Substitutions in a nanobody against spermidine N1-acetyltransferase

Target, spermidine N1-acetyltransferase from Helicobacter pullorum: MPNYCGKGYAYESAKAYLDYLFNHMNARRIYAYVEDYNISSQRLCKKLGMRQEGLFKEFISFINNPDGTPLYENTMQFAILKKEWNKQSQI

Starting nanobody, numbered sequentially rather than by an antibody scheme: QLQLVESGGGLVQAGGSMRLSCAASGTLSVGIMGWHRQAPGKQRELVARIIGDYTDYDDSVKGRFTISRDNTKNTVYLQMNSLKVEDTAVYYCAANAPTDDYSLFGPYDYWGQGTQVTVSS

Predicted structure:
Amino acid sequence: MPNYCGKGYAYESAKAYLDYLFNHMNARRIYAYVEDYNISSQRLCKKLGMRQEGLFKEFISFINNPDGTPLYENTMQFAILKKEWNKQSQI
Amino acid sequence: QLQLVESGGGLVQAGGSMRLSCAASGTLSVGIMGWHRQAPGKQRELVARIIGDYTDYDDSVKGRFTISRDNTKNTVYLQMNSLKVEDTAVYYCAANAPTDDYSLFGPYDYWGQGTQVTVSS
Repeated sequence: MPNYCGKGYAYESAKAYLDYLFNHMNARRIYAYVEDYNISSQRLCKKLGMRQEGLFKEFISFINNPDGTPLYENTMQFAILKKEWNKQSQI
Repeated sequence: QLQLVESGGGLVQAGGSMRLSCAASGTLSVGIMGWHRQAPGKQRELVARIIGDYTDYDDSVKGRFTISRDNTKNTVYLQMNSLKVEDTAVYYCAANAPTDDYSLFGPYDYWGQGTQVTVSS
């Protein structure tokens, strides 16, 4: 199963993407699902000004345990609104 | 609803080129489209995505693959150049309906059935 995380995204690339979505595509809200062990993706979301909106315990399984049973992982949700993005990007 | 049909896959020698197409059918225009791939025994991974004029690529394919969209045909393309054996996979087209609520890392709502790309040495 694919991971949720934004593999290898630099802050500048992610910032440009959000700016395009909010200001060219007229997005209202952008959200991200991130594994609770994925500290770099969490840090990226926070640096972008995204707010943690939830932690969903044992939400999804990407891999199995050695005995073949699913290994369930916790998932965080981050989000940011257009009005929040435009306010901070004016700085 | 939205249906996605991939085409263009097949067998190609390493160093060669191939172009995949993904036609979106139905009455719905598409907001975000992308290509994912899954090699045998591996997890499905993002290859490329397109949102309006913005494009984004996995590092392993940058400079070799190009995603493009023809809005008049409601079709997205993946041009794959300098193919390597490790590019062998089933390639899936994926899309979200137009919305004002976007995923940064993109689980997608709609998936095609996939097209096999096999790169031989």

Every structure and binding outcome here was computed, and nothing was measured.

With Asp101→Pro in CDR3, the binder's predicted hold on the target loosened greatly. Asp101 had lain against target Arg29 and Tyr31 and formed a salt bridge with Arg29, whereas the proline candidate could not be placed reliably. Binder residues 100 and 102 paired with the target backbone, so proline probably distorted a strand-like stretch. The starting design remained the current lead.

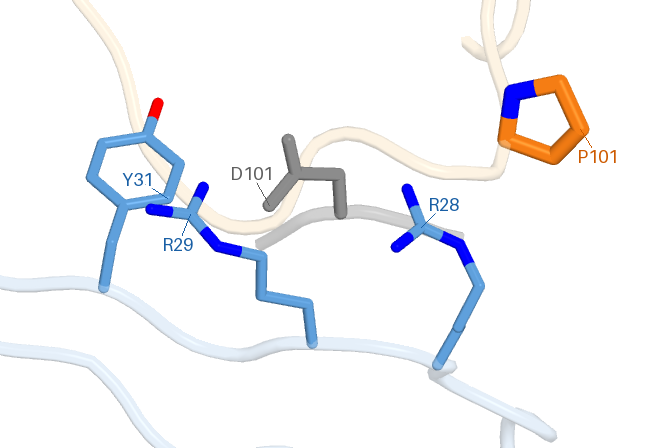
Asp101→Pro laid onto the earlier pose, with the old side chain gray, the new one orange, and target Arg28, Arg29 and Tyr31 blue. The close-ups each come from a single predicted structure, whose polar contacts are dashed; the text follows the consensus of the predictions, so the two can differ.

For Leu104→Val in CDR3, the computed binding verdict was strongly unfavorable. Leu104 had nestled against target Tyr17, Leu18 and Ala32 while its backbone hydrogen-bonded to that of Tyr31. No dependable binding mode emerged with valine. Although also hydrophobic, it is shorter and branches closer to the backbone, so it may have left this space underfilled.

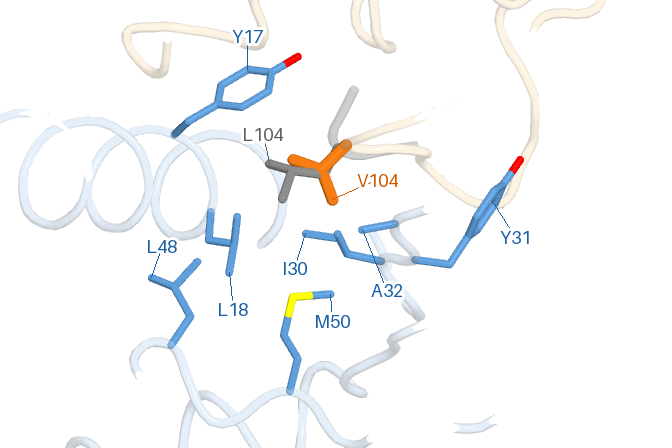
Leu104→Val among target residues including Tyr17, Leu18, Tyr31 and Ala32.

In mutant Arg49→Thr, predicted target binding was diminished. This CDR2 arginine had hydrogen-bonded to target Tyr9 and Tyr17 and rested against Tyr17. The candidate's position on the target was uncertain, but threonine plausibly lacked the reach to serve both tyrosines.

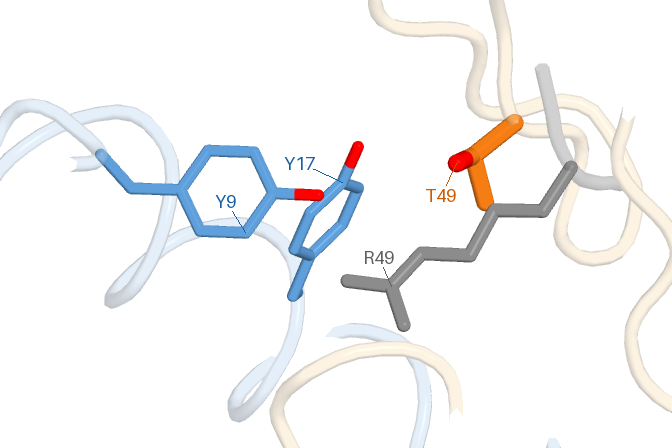
Arg49→Thr beside target Tyr9 and Tyr17.

The entry for Ile32→Val/Arg49→Leu was a predicted regression from the current lead. Ile32 in CDR1 had only grazed target Tyr17, and leucine at binder position 49 could not supply arginine's side-chain hydrogen bonds. No trustworthy complex was obtained. The result fitted a need for Arg49, although the effects of the two substitutions could not be separated.

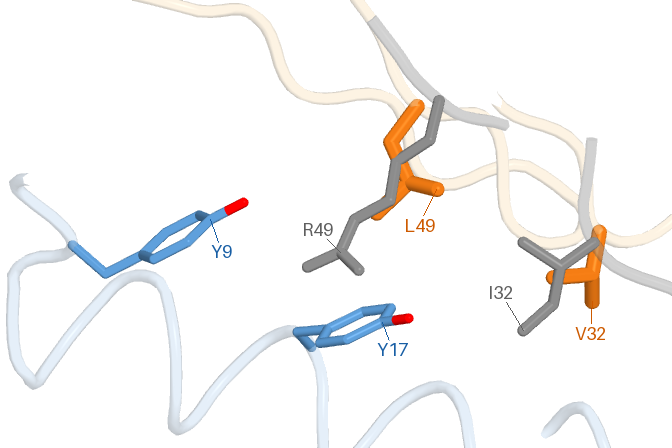
Ile32→Val/Arg49→Leu laid onto the earlier pose, near target Tyr9 and Tyr17.

Asp101→Thr rendered the binder stickier toward the target in the prediction, and this candidate became the current lead. Threonine gave up the salt bridge with target Arg29, stayed against Arg29 and Tyr31, and added a hydrogen bond to Arg28. Its branched side chain favors extended backbones, which may have suited this stretch where proline had not. Elsewhere, binder Ile32 met target Leu21, and binder Tyr54 and Asp56 gained contacts with target Ser13. Binder Ile51 left target Leu21 and Met25, and binder Asp53 lost its backbone hydrogen bond to target Tyr20.

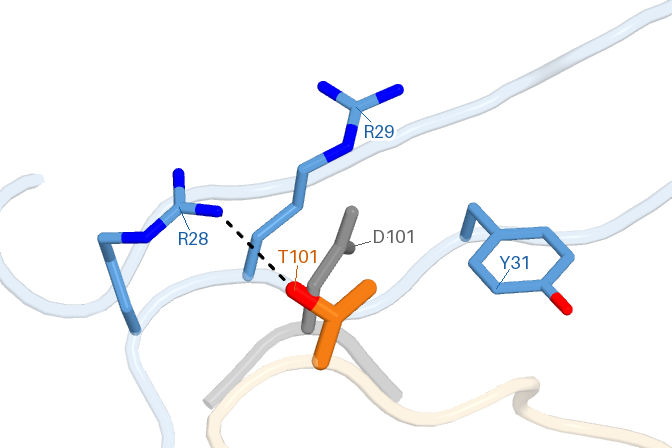
Asp101→Thr beside target Arg28, Arg29 and Tyr31.

With Tyr54→Leu in CDR2, the modelled hold on the target loosened. In the current lead, the tyrosine had lain on target helix residues Ser13 and Ala16, while leucine touched Tyr20 instead. Hydrogen bonds from binder Asp56 to target Ser13 and from the binder's Phe105 backbone to target Tyr9 also disappeared. The broad aromatic ring may have helped seat CDR2 along the helix.

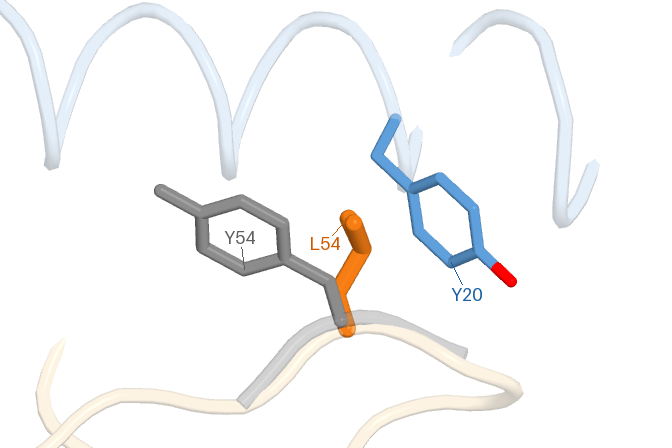
Tyr54→Leu near target Tyr20, with the old binder laid onto the new pose.

For Thr101→Tyr, the predicted binding verdict was neutral, and threonine was retained. Tyrosine still leaned on target Arg29 and Tyr31 but made no hydrogen bond to Arg28. The position evidently had room for a large side chain, whose added surface perhaps made up for the lost bond.

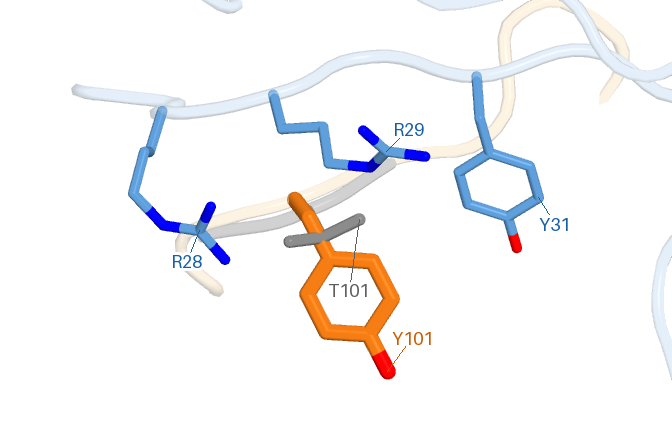
Thr101→Tyr beside target Arg28, Arg29 and Tyr31.

In mutant Tyr102→Phe, computed target binding was diminished. This CDR3 tyrosine had pressed against target Leu21 and Ala27 and paired its backbone with Arg29 and Tyr31. Phenylalanine, which lacks only the hydroxyl, gave no reliable placement. The contacts did not explain the loss, since none was specifically attributable to that hydroxyl.

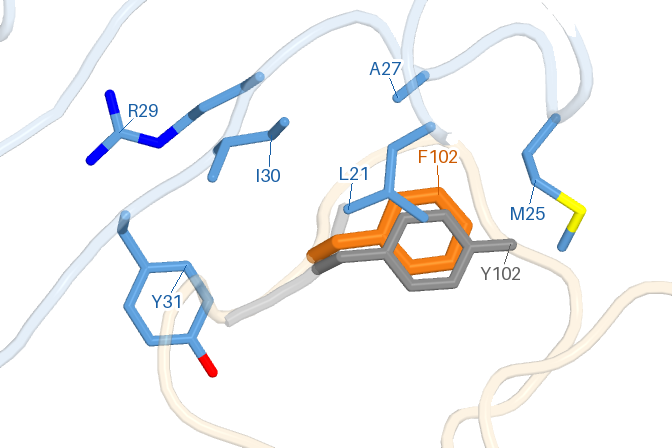
Tyr102→Phe among target residues including Leu21, Ala27, Arg29 and Tyr31.

The entry for Leu28→Ser showed no predicted change from the current lead, and the substitution was not kept. Neither side chain at this CDR1 position made lasting contact with the target. Contacts around CDR2 moved back toward their starting arrangement, suggesting that the loop could sit either way at little cost.

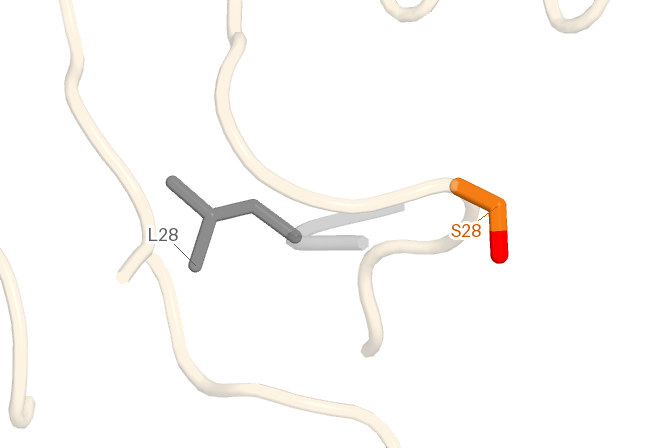
Leu28→Ser, with the old binder laid onto the new pose and no target residue close enough to draw.

Ile51→Trp/Ser103→Val rendered the modelled binder less sticky toward the target. Ile51 in CDR2 had contacted target Tyr17 and Tyr20, whereas tryptophan lay on Tyr9 and Tyr17. Val103 in CDR3 kept serine's contacts with target Tyr17 and Tyr31. The binder shifted, gaining contact with target Tyr33 but drawing its Leu104 away from target Ala32. Tryptophan's bulk was a plausible cause, though neither substitution was tried alone.

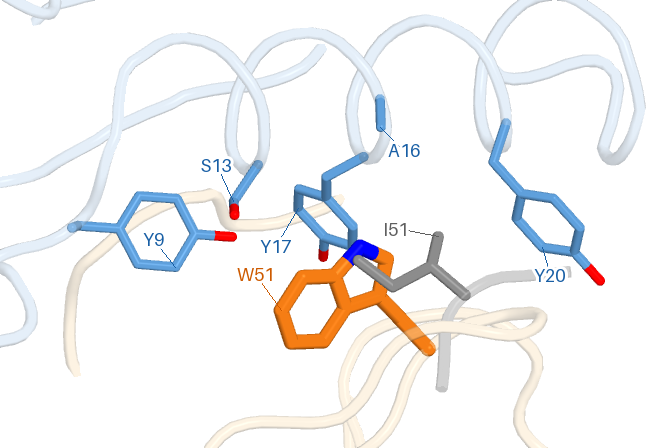
Ile51→Trp near target Tyr9, Ser13, Ala16, Tyr17 and Tyr20.

With Leu104→Trp, the predicted hold loosened sharply. In the current lead, leucine had fitted among target Tyr17, Ala32 and Leu48, and the tryptophan candidate found no convincing position. Together with the valine result, this suggested a hydrophobic pocket of closely defined size, with valine too short and tryptophan too large.

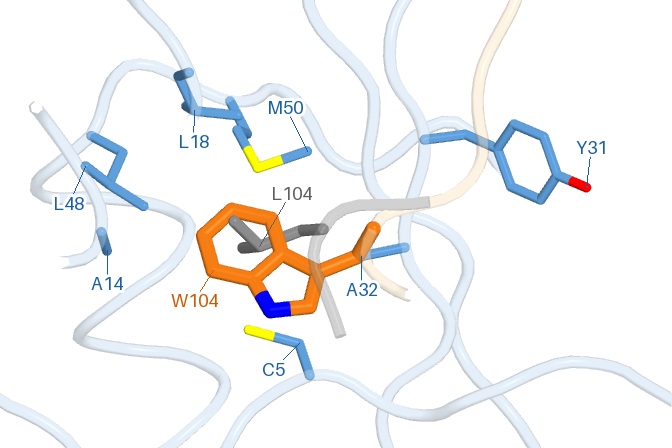
Leu104→Trp among target residues including Leu18, Tyr31, Ala32 and Leu48.

For Tyr54→Ile, the computed binding verdict was unfavorable. Isoleucine settled on target Tyr17 and Tyr20 instead of Ser13 and Ala16, and the binder moved. The same hydrogen bonds to target Ser13 and Tyr9 vanished as with leucine. Both aliphatic replacements thus pointed to a need for tyrosine's shape or hydroxyl, beyond simple hydrophobicity.

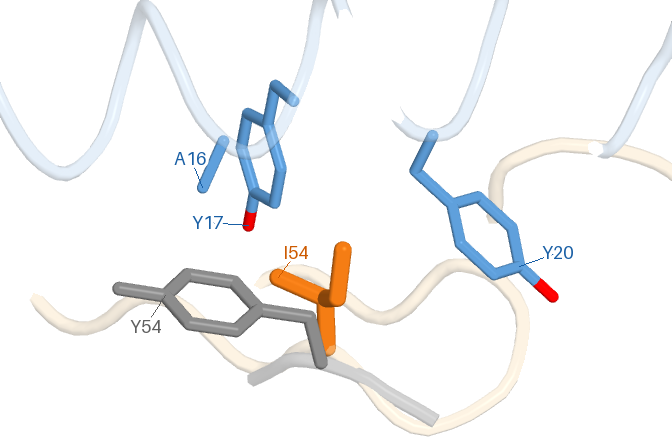
Tyr54→Ile near target Ala16, Tyr17 and Tyr20, with the old binder laid onto the new pose.

In mutant Asp56→Asn, predicted target binding was diminished. The CDR2 aspartate had hydrogen-bonded to target Ser13, while asparagine merely brushed Tyr9. Binder Tyr54 also lost its contact with target Ser13. Aspartate and asparagine are nearly the same size, so the charged carboxylate, a stronger hydrogen-bond acceptor, probably made the difference.

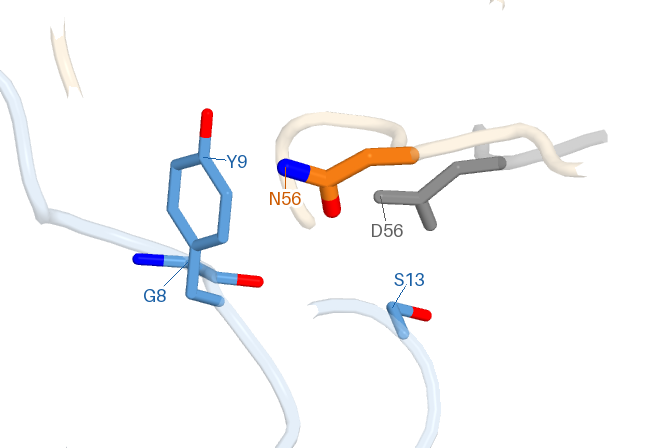
Asp56→Asn near target Gly8, Tyr9 and Ser13.

The entry for Asp100→Tyr in CDR3 showed essentially no change in computed binding, and the current lead stood. Tyrosine exchanged the salt bridge and side-chain contact with target Arg28 for contact with Asn26, while the backbone pairing with Arg28 and Arg29 survived. That pairing appeared to matter more than the charge, although new contacts made by binder Tyr54 and Tyr102 may have compensated.

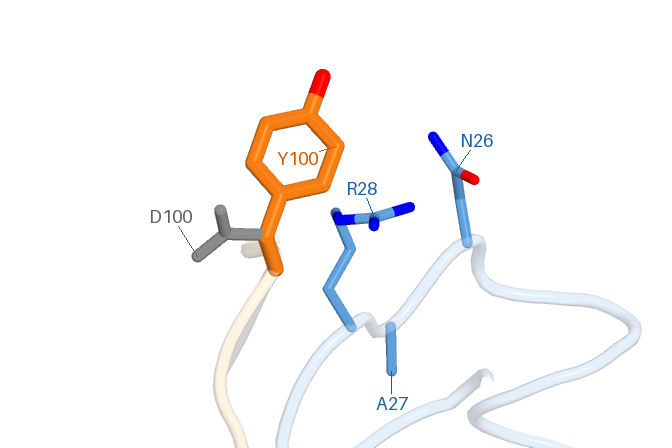
Asp100→Tyr beside target Asn26, Ala27 and Arg28.

Phe105→Leu rendered the binder far less sticky toward the target in the prediction. The CDR3 phenylalanine had been surrounded by target Tyr4, Cys5, Tyr9, Ala32, Leu44 and Cys45, with its backbone hydrogen-bonded to Tyr9. The leucine candidate could not be positioned with confidence. This largely nonpolar pocket probably needed the volume and flat face of an aromatic ring.

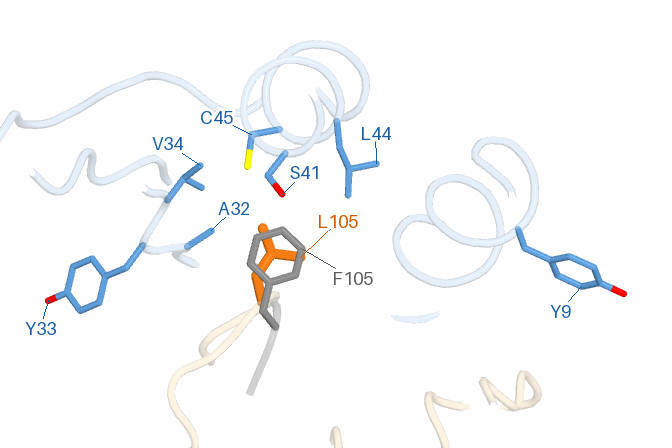
Phe105→Leu among target residues including Tyr9, Ala32, Leu44 and Cys45.

With Pro107→Phe in CDR3, the predicted hold tightened, and the candidate became the current lead, carrying Thr101 with it. Proline had scarcely reached target Asn3, whereas phenylalanine lay against Tyr4 and Tyr33. Binder Ile51 also regained target Leu21 and Met25, and binder Asp53 its backbone bond to target Tyr20. Those contacts had returned without benefit in Leu28→Ser, so the new aromatic packing was the likelier explanation.

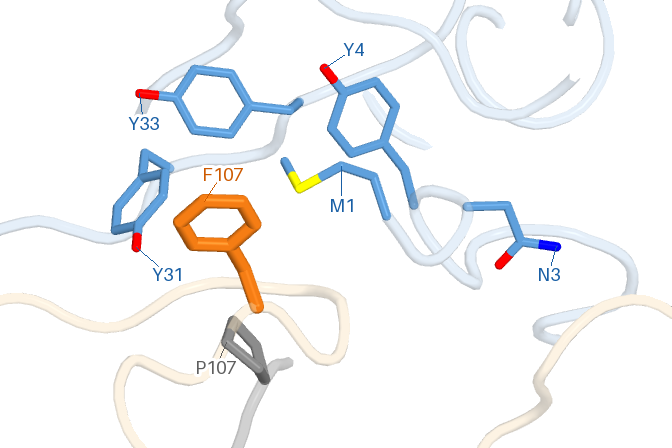
Pro107→Phe near target Met1, Asn3, Tyr4, Tyr31 and Tyr33.

For Ile32→Thr/Ile51→Val, the computed binding verdict was favorable, and both substitutions passed into the current lead. Ile32 had rested on target Tyr17, while threonine made no persistent contact. Ile51 had touched target Tyr20, Leu21 and Met25, while valine touched Tyr17 and Met25. Smaller side chains may have let the binder sit more comfortably against the helix, but the contacts did not clearly explain the gain, and neither substitution could be credited alone.

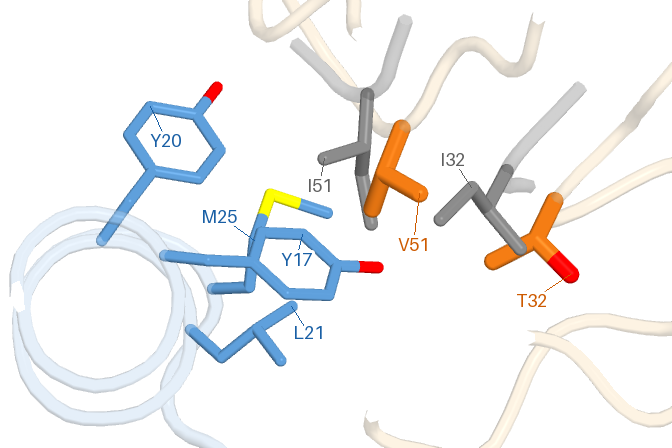
Ile32→Thr/Ile51→Val near target Tyr17, Tyr20, Leu21 and Met25.

The best design overall carried Ile32→Thr/Ile51→Val/Asp101→Thr/Pro107→Phe. It was predicted to bind far better than the starting nanobody, and its interface was modelled with confidence.

Final sequence: QLQLVESGGGLVQAGGSMRLSCAASGTLSVGTMGWHRQAPGKQRELVARIVGDYTDYDDSVKGRFTISRDNTKNTVYLQMNSLKVEDTAVYYCAANAPTDTYSLFGFYDYWGQGTQVTVSS

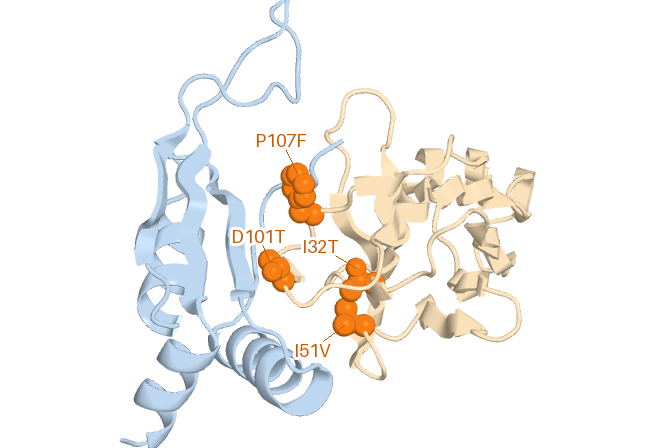
The whole final complex, with the target pale blue, the binder pale orange, and side chains that differ from the start as orange spheres.

Taken together, the predictions favored a binder whose CDR3 residues 100 to 104 paired backbone to backbone with target Arg28, Arg29 and Tyr31. Salt bridges there appeared dispensable: binder position 100 accepted aspartate or tyrosine, and position 101 did best with threonine or tyrosine. The side chains facing hydrophobic patches were more exacting. The preferred set was Tyr102 against target Leu21 and Ala27, a medium-sized Leu104 beside target Ala32, and an aromatic Phe105 in the pocket lined by target Cys5, Tyr9, Leu44 and Cys45. Phenylalanine at binder position 107 extended the interface to target Tyr33.

Around target Tyr9 and the helix bearing Ser13, Tyr17 and Tyr20, the predictions favored the binder's long hydrogen-bond donor Arg49, aromatic Tyr54 and acidic Asp56, along with the compact pair Thr32 and Val51. They weighed most heavily against proline at 101, a smaller or larger residue at 104, and loss of the ring at 105. They also disfavored shortening Arg49, making position 54 aliphatic, neutralizing Asp56, removing the hydroxyl of Tyr102, and combining a bulky Trp51 with Val103.